# Fitting a nanobody to a bacterial cytoplasmic protein

The target is a bacterial cytoplasmic protein, or possibly one domain of it: MSGHRDPGLDTLLDLDGQMLFVDPEGGHWVKFIVTRVPASPEKPHGLDYSLTLHGPSGERLVGFDNAHPVGRGRRGEPMDHRHRLQTVKPYAYEDAATLLADFWQAVDAVLKERGAL

The starting binder is a nanobody of 124 residues: QVQLVESGGGLVQPGGSLRLSCVASGFAFSDYSDLIVGWFRQAPGKEREGLSLIQVGPSGNTSYSDSVKGRFTISRDNAKNTVYLQMNSLKPEDTAVYYCVANGQVGSRSFDYWGQGTQVTVSS

Folding the sequences together gives this model.
């Protein structure tokens, strides 16, 4: 039961299981994993998600996910976080549309840095 | 212990066909809903290039790079724990070592397992 709106949620859920190459030479690709779960303090939006970019060696270059606590996360706090190369930071989830926009922006930045666009 | 073993490479004339197989052991495709298996290649002096991806879970979704779209077809047989790459209309530019890759996630950790590769040579 939810009276809360999450703009873009249907679009995000429809991406579950999708993957695609995102550069002309096929060196980089993205993967979307998204499912509904019961809402909890760790997952207040009721989602399990992992949105990732991978490079030619299979390495994760960008990641937005909330599967487990990262670093010194406290019990009962949201587990949303993002990866960029070797860096991990907390991520403040707002809604699915914002999550997707932030993910694509990070992907574009990494592709430009690596000369893949 | 996870292993991926490619086979089916070899020498073929331009315009010919080959079918590569990737057999996975140490895990079952059916145990994962989010496992992706793909084919990559590397020609001498070039960076690794992704060719095709398949989700071996229930969706069965596939993706192809532009360089092979229309010529290569990825497929799976979960009962045999195997993914295939059918390569048609082969060109000398397809000469490379072809790798099978399994990509998945456990918790926040992404993993990649790579096969040792199989050589494909397209030459008259």
């Amino acid at each position: 039961m939810s009276g809360h709106r999450d703009p873009g949620l249907d679009t995000l859920l429809d991406l579950d299981g999708q993957m695609l190459f995102v550069d002309p030479e096929g060196g980089h690709w993205v993967k979307f994993i998204v499912t509904r779960v019961p809402a909890s303090p760790e997952k207040p939006h009721g989602l399990d998600y992992s949105l990732t970019l991978h490079g030619p060696s299979g390495e994760r270059l960008v990641g937005f996910d909330n599967a487990h606590p990262v670093g010194r996360g406290r019990r009962g706090e949201p587990m949303d976080h993002r990866h960029r190369l070797q860096t991990v930071k907390p991520y403040a989830y707002e809604d699915a549309a914002t999550l997707l926009a932030d993910f694509w922006q990070a992907v574009d930045a990494v592709l430009k840095e690596r000369g893949a666009l | 212990q996870v292993q991926l073993v490619e086979s089916g490479g070899g020498l073929v004339q331009p315009g010919g066909s080959l079918r590569l197989s990737c057999v996975a052991s140490g895990f079952a495709f059916s145990d994962y809903s989010d496992l992706i298996v793909g084919w990559f290649r590397q020609a001498p002096g070039k960076e690794r290039e992704g060719l095709s991806l398949i989700q071996v879970g229930p969706s069965g979704n596939t993706s192809y790079s532009d360089s092979v779209k229309g010529r290569f077809t990825i497929s799976r047989d979960n009962a045999k724990n195997t993914v295939y790459l059918q390569m048609n209309s082969l060109k000398p530019e397809d000469t490379a070592v072809y790798y099978c890759v399994a990509n998945g996630q456990v918790g926040s950790r992404s993993f990649d397992y790579w096969g040792q590769g199989t050589q494909v040579t397209v030459s008259s």

The site lies mostly on the target's strands, which present hydrophobic M19, F21, W29 and I33 alongside polar K31 and H54. Target loops add G26, the stretch from P56 to R60, and H68. Numbering runs sequentially along each chain, with no antibody scheme.

All structures and outcomes here are computed predictions of the interface, not measurements. Each step makes substitutions in the working design, the best one so far, and is compared with it.

## 1. G107N/D112F

With G107N/D112F, both in CDR3, predicted binding is weaker. In the working design, the binder's G107 grazes target H68 and its D112 rests against target G58. The variant cannot be placed reliably on the target, so its contacts are unknown and neither substitution can be singled out.

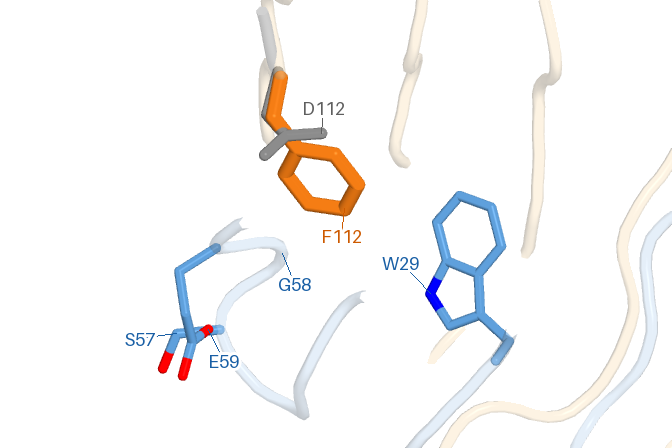
D112F near target W29, S57 and G58, with the old side chain in gray, the new one in orange and target residues in blue. These views use one predicted model apiece and draw its polar contacts as dashes; a bond that most other predictions lack is treated as absent in the text.

## 2. I54F/N61F

The CDR2 pair I54F/N61F comes out far behind in the prediction. Binder I54 only brushes target M19, while binder N61 hydrogen-bonds to the backbone of target G17. Phenylalanine's side chain cannot make that bond, and the added rings may be hard to accommodate, but there is no dependable model of the complex to check.

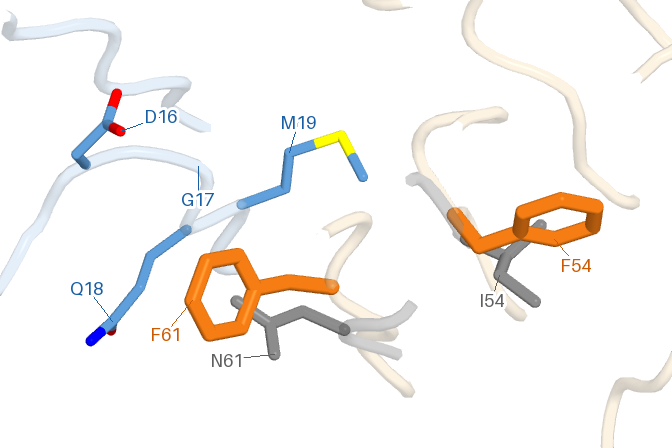
I54F and N61F beside target D16, G17, Q18 and M19.

## 3. G107H

G107H is inferior by the score. The original glycine makes only glancing contact with target H68, and the variant's placement is uncertain. Together with step 1, this hints that CDR3 needs the small size or backbone freedom of glycine here.

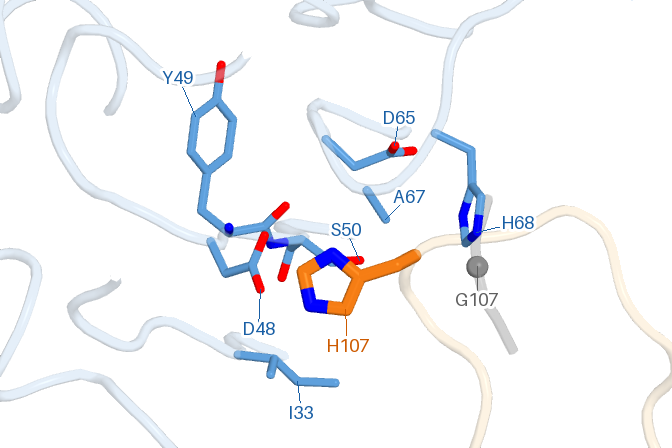
G107H overlaid on the working design's pose, near target S50, A67 and H68.

## 4. N103R

Predicted binding is much weaker with N103R. The asparagine, in CDR3, lies against target W29, whereas the arginine variant yields no trustworthy complex. A long, positive side chain might crowd this spot or be repelled by nearby target K31.

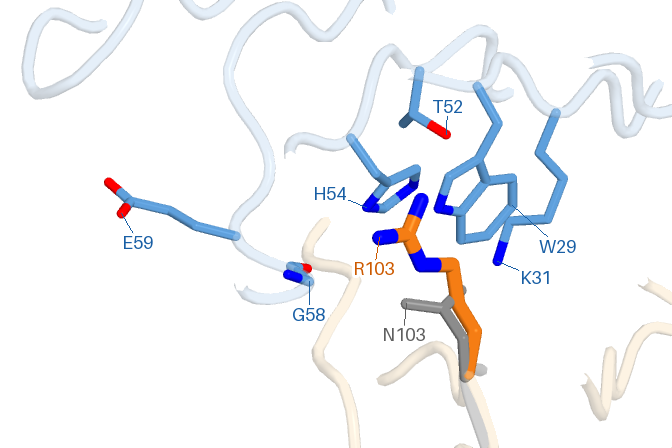
N103R overlaid on the working design's pose, near target W29, K31 and H54.

## 5. D34F

D34F, in CDR1, leaves the score about level and is not adopted. The phenylalanine keeps the aspartate's contact with target I33 and also reaches target G17. Elsewhere, binder E49 comes close to the similarly charged target E25. These effects may cancel, or both may matter little.

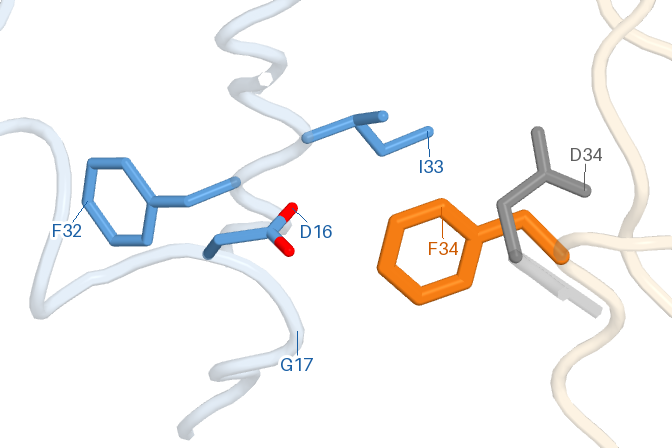
D34F with target D16, G17, F32 and I33.

## 6. S110E

S110E comes out ahead in the prediction and joins the working design. The CDR3 serine simply rests against target R60. Glutamate keeps that contact, forms a salt bridge with the arginine and hydrogen-bonds to target H54. Its greater reach and negative charge probably account for the gain, since both suit a positive patch.

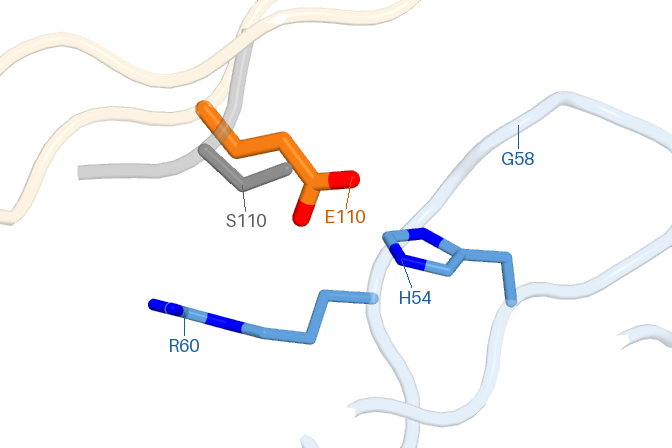
S110E with target H54, G58 and R60.

## 7. N61Y/D112T

N61Y/D112T is superior by the score, and both substitutions carry forward. At binder position 61, tyrosine gives up the hydrogen bond to target G17 but lies along both G17 and Q18. At 112, threonine stays against target G58 and adds a hydrogen bond to its backbone.

Binder W114 also gains a hydrogen bond to the backbone of target S57, while binder I36 loses touch with target W29. This step alone cannot divide the credit.

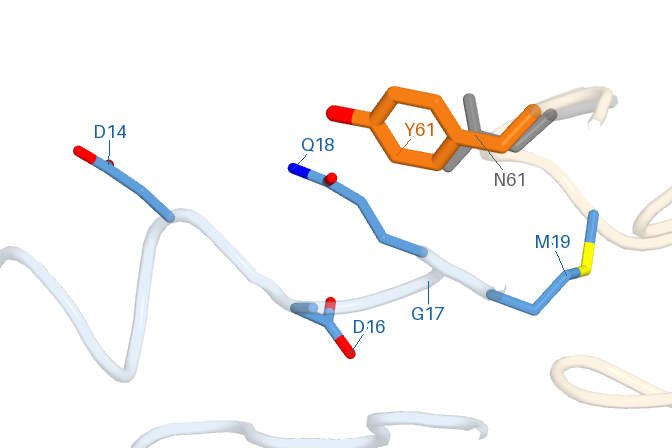
N61Y near target G17, Q18 and M19.

## 8. T112D

Restoring aspartate with T112D makes predicted binding weaker, so threonine stays. The aspartate still touches target G58, but the hydrogen bond to that backbone disappears, as does the one between binder W114 and target S57.

This isolates a contribution from T112. A likely reason is that its hydroxyl can donate a hydrogen bond, which a charged aspartate side chain cannot.

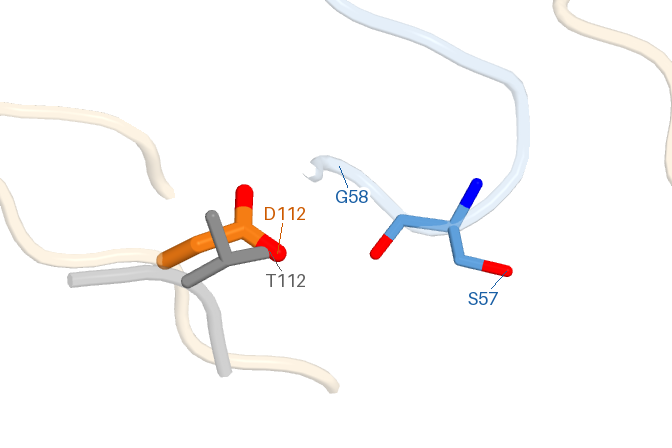
T112D beside target S57 and G58.

## 9. D34G/I54L

D34G/I54L falls behind in the prediction. Glycine loses the aspartate's contact with target I33, while leucine, like isoleucine, only skims target M19. Target G17 also trades contact with binder Y61 for contact with binder Q55. Uncovering I33 is a plausible cost, though the leucine may contribute.

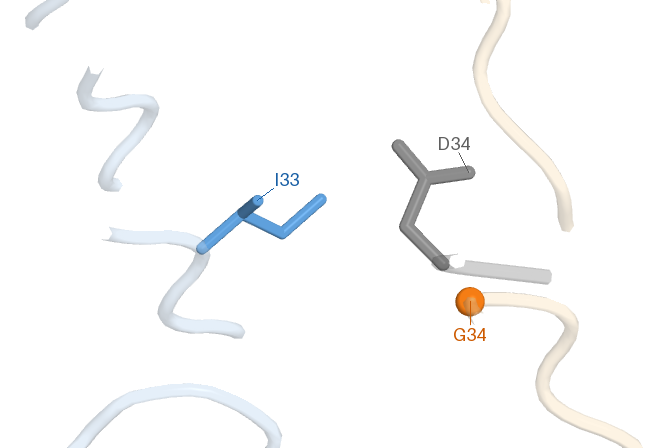
D34G next to target I33.

## 10. T62L/E110H

By the score, T62L/E110H is far inferior. Histidine still lies against target R60 and hydrogen-bonds to it, but the salt bridge and the bond to target H54 are gone. In CDR2, leucine loses the threonine's faint contact with target M19. Step 6 makes the missing glutamate the likelier cause, although the substitutions are not tested apart.

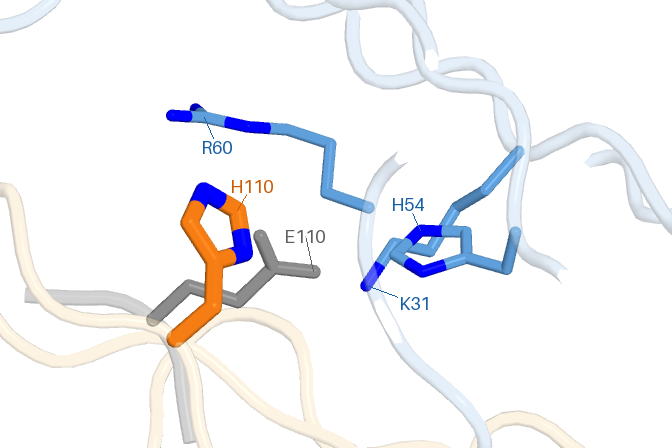
E110H with target K31, H54 and R60.

## 11. S108L

S108L weakens predicted binding. Serine and leucine both sit against target H68, so the contacts offer no clear explanation. This CDR3 position may simply prefer a small, polar side chain.

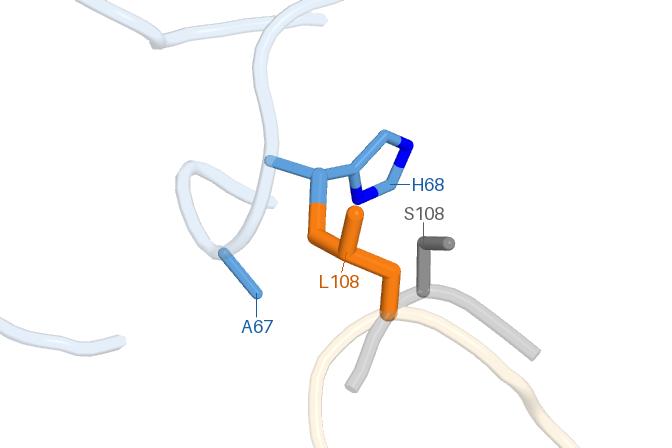
S108L beside target A67 and H68.

## 12. L53F/Y61Q

The prediction puts L53F/Y61Q far behind. Phenylalanine meets the same target residues as leucine: M19, F21 and W29. Glutamine keeps the tyrosine's contacts with target G17 and Q18 and even adds a hydrogen bond to the Q18 backbone. The contacts do not account for so large a drop, though touching the same neighbors need not mean fitting them equally well.

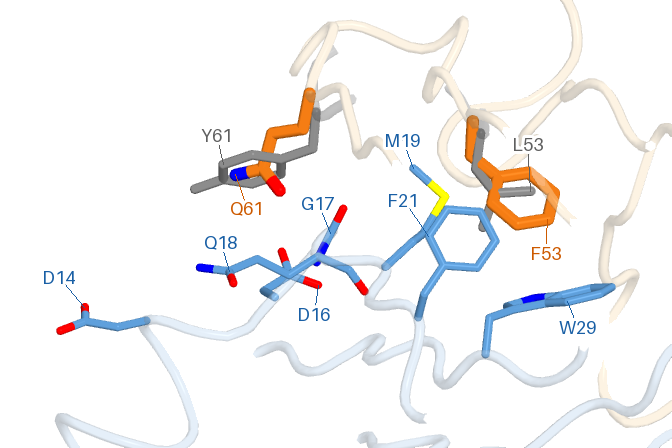
L53F and Y61Q with target G17, Q18, M19, F21 and W29.

## 13. L53W/N103L

With L53W/N103L, predicted binding is much weaker. In the working design, binder L53 sits on target M19, F21 and W29, and binder N103 now hydrogen-bonds to target K31. The variant has no reliable bound arrangement. Tryptophan may be too bulky for the patch, and leucine lacks the amide that bonds to the lysine.

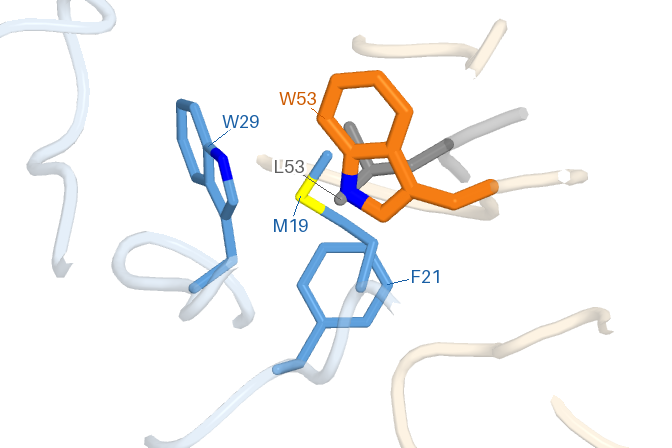
L53W with target M19, F21 and W29.

## 14. L53E/N103Q

L53E/N103Q is far inferior by the score. The same hydrophobic contacts and bond to target K31 are at stake, and again the variant cannot be positioned with confidence. Burying a charged glutamate against nonpolar side chains is usually costly, and glutamine may hold its amide too far out. Either could be responsible.

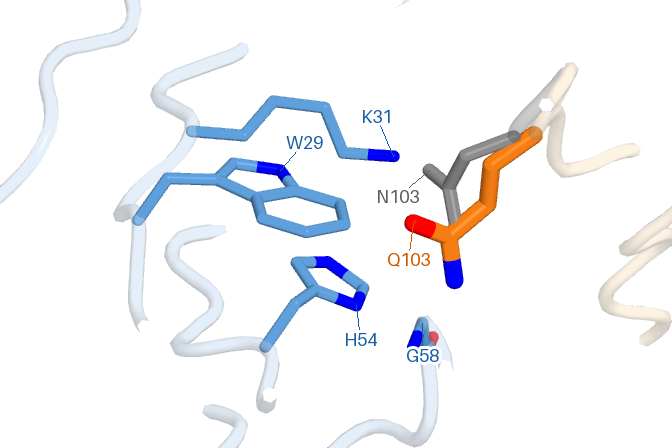
N103Q overlaid on the working design's pose, near target W29, K31 and H54.

## 15. Q55N

Predicted binding is stronger with Q55N, which enters the working design. This CDR2 asparagine keeps the glutamine's contact with target M19 and adds a hydrogen bond to the backbone of target G17. Being one carbon shorter seems to place the amide better.

Elsewhere, binder I36 regains target W29 and binder F40 meets target P56. Binder D34 also comes close to target D16, a pairing of like charges that the design apparently tolerates.

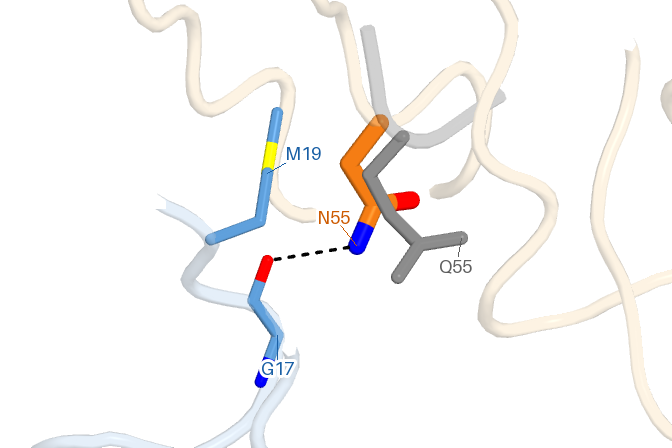
Q55N beside target G17 and M19.

## 16. D34E

D34E makes no real difference to the prediction, and aspartate stays. Both side chains touch target I33 and hold a negative charge near target D16. The extra length evidently changes little about either interaction.

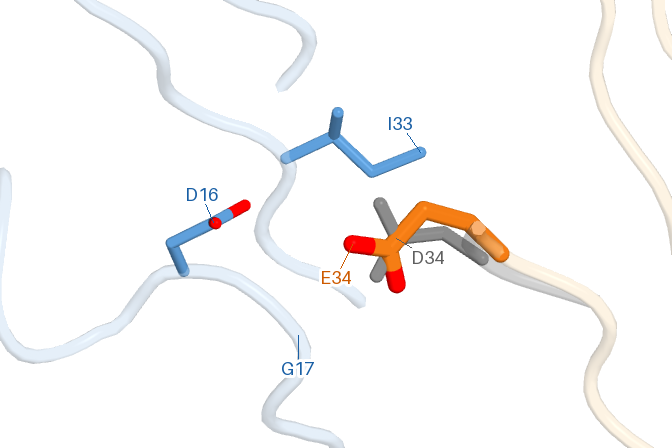
D34E with target D16, G17 and I33.

## 17. D34Y/Y61T

D34Y/Y61T comes out far behind in the prediction. Tyrosine at 34 keeps target I33 and replaces the like-charge pairing at target D16 with close contact and a hydrogen bond. Threonine at 61 retains target Q18 and M19 but no longer reaches G17.

Farther away, binder F40 loses target P56, and binder E110 loses its salt bridge with target R60. These losses may outweigh the attractive local change at 34, but they cannot be assigned to either substitution alone.

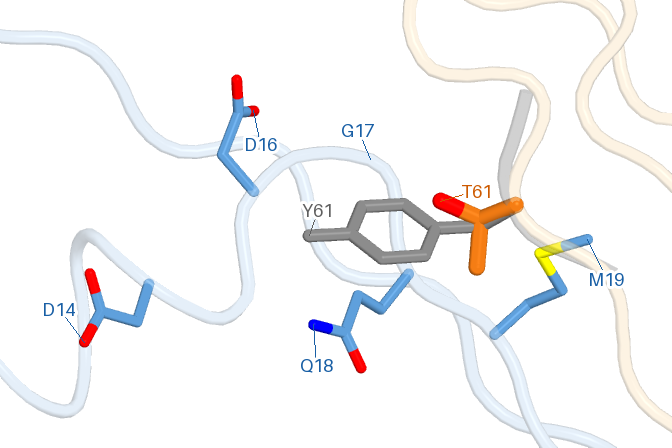
Y61T near target G17, Q18 and M19.

## The final design

The best design overall is the one from step 15. It carries Q55N/N61Y/S110E/D112T, is far superior to the start by the score, and has a confidently predicted interface.

Its sequence is: QVQLVESGGGLVQPGGSLRLSCVASGFAFSDYSDLIVGWFRQAPGKEREGLSLINVGPSGYTSYSDSVKGRFTISRDNAKNTVYLQMNSLKPEDTAVYYCVANGQVGSREFTYWGQGTQVTVSS

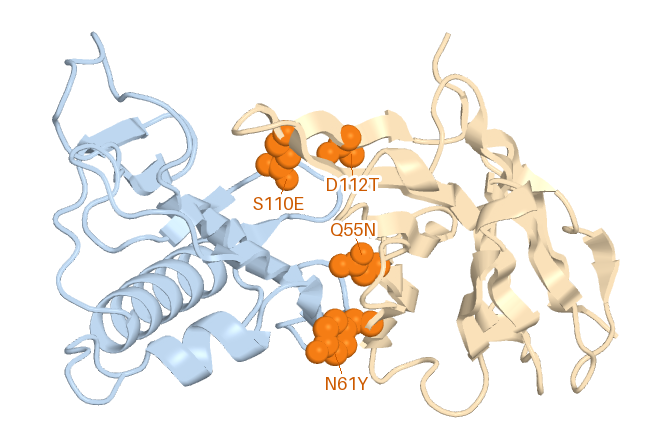
The final complex, with the target in pale blue, the binder in pale orange and the side chains that differ from the start as orange spheres.

## What this target wants from a binder

On the target's hydrophobic patch, the predictions favor medium-sized nonpolar side chains. Binder L53 covers target M19, F21 and W29, and binder I36 lies against target M19, W29 and K31. Variants with an aromatic or acidic residue at 53 all fall far behind, though each carries a second substitution.

Around that patch, the predictions favor well-placed polar groups. The clearest cases are glutamate at binder 110, a hydroxyl-bearing threonine at 112 and a short amide at 55. In the final model, E110 forms salt bridges with target K31 and R60 and a hydrogen bond to target H54. T112 bonds to the target backbone at G58, and N55 does so at G17. The binder's framework adds bonds to the target backbone, from G50 to target G26 and from W114 to target S57.

Binder Y61 spans target G17 to M19, although its own contribution is never isolated. In CDR3, the favored design keeps small or polar residues: G107, N103 against target W29 and K31, Q105 bonding to target K31 and S50, and S108 against target H68. Binder position 34 is more permissive, accepting aspartate, glutamate or phenylalanine against target I33.

The predictions argue against arginine at binder 103, added bulk at 107 or 108, aspartate at 112 and, less directly, losing the negative charge at 110. They also show that a variant can gain a hydrogen bond and still fall far behind, so each new contact has to be weighed against the fit of the whole interface.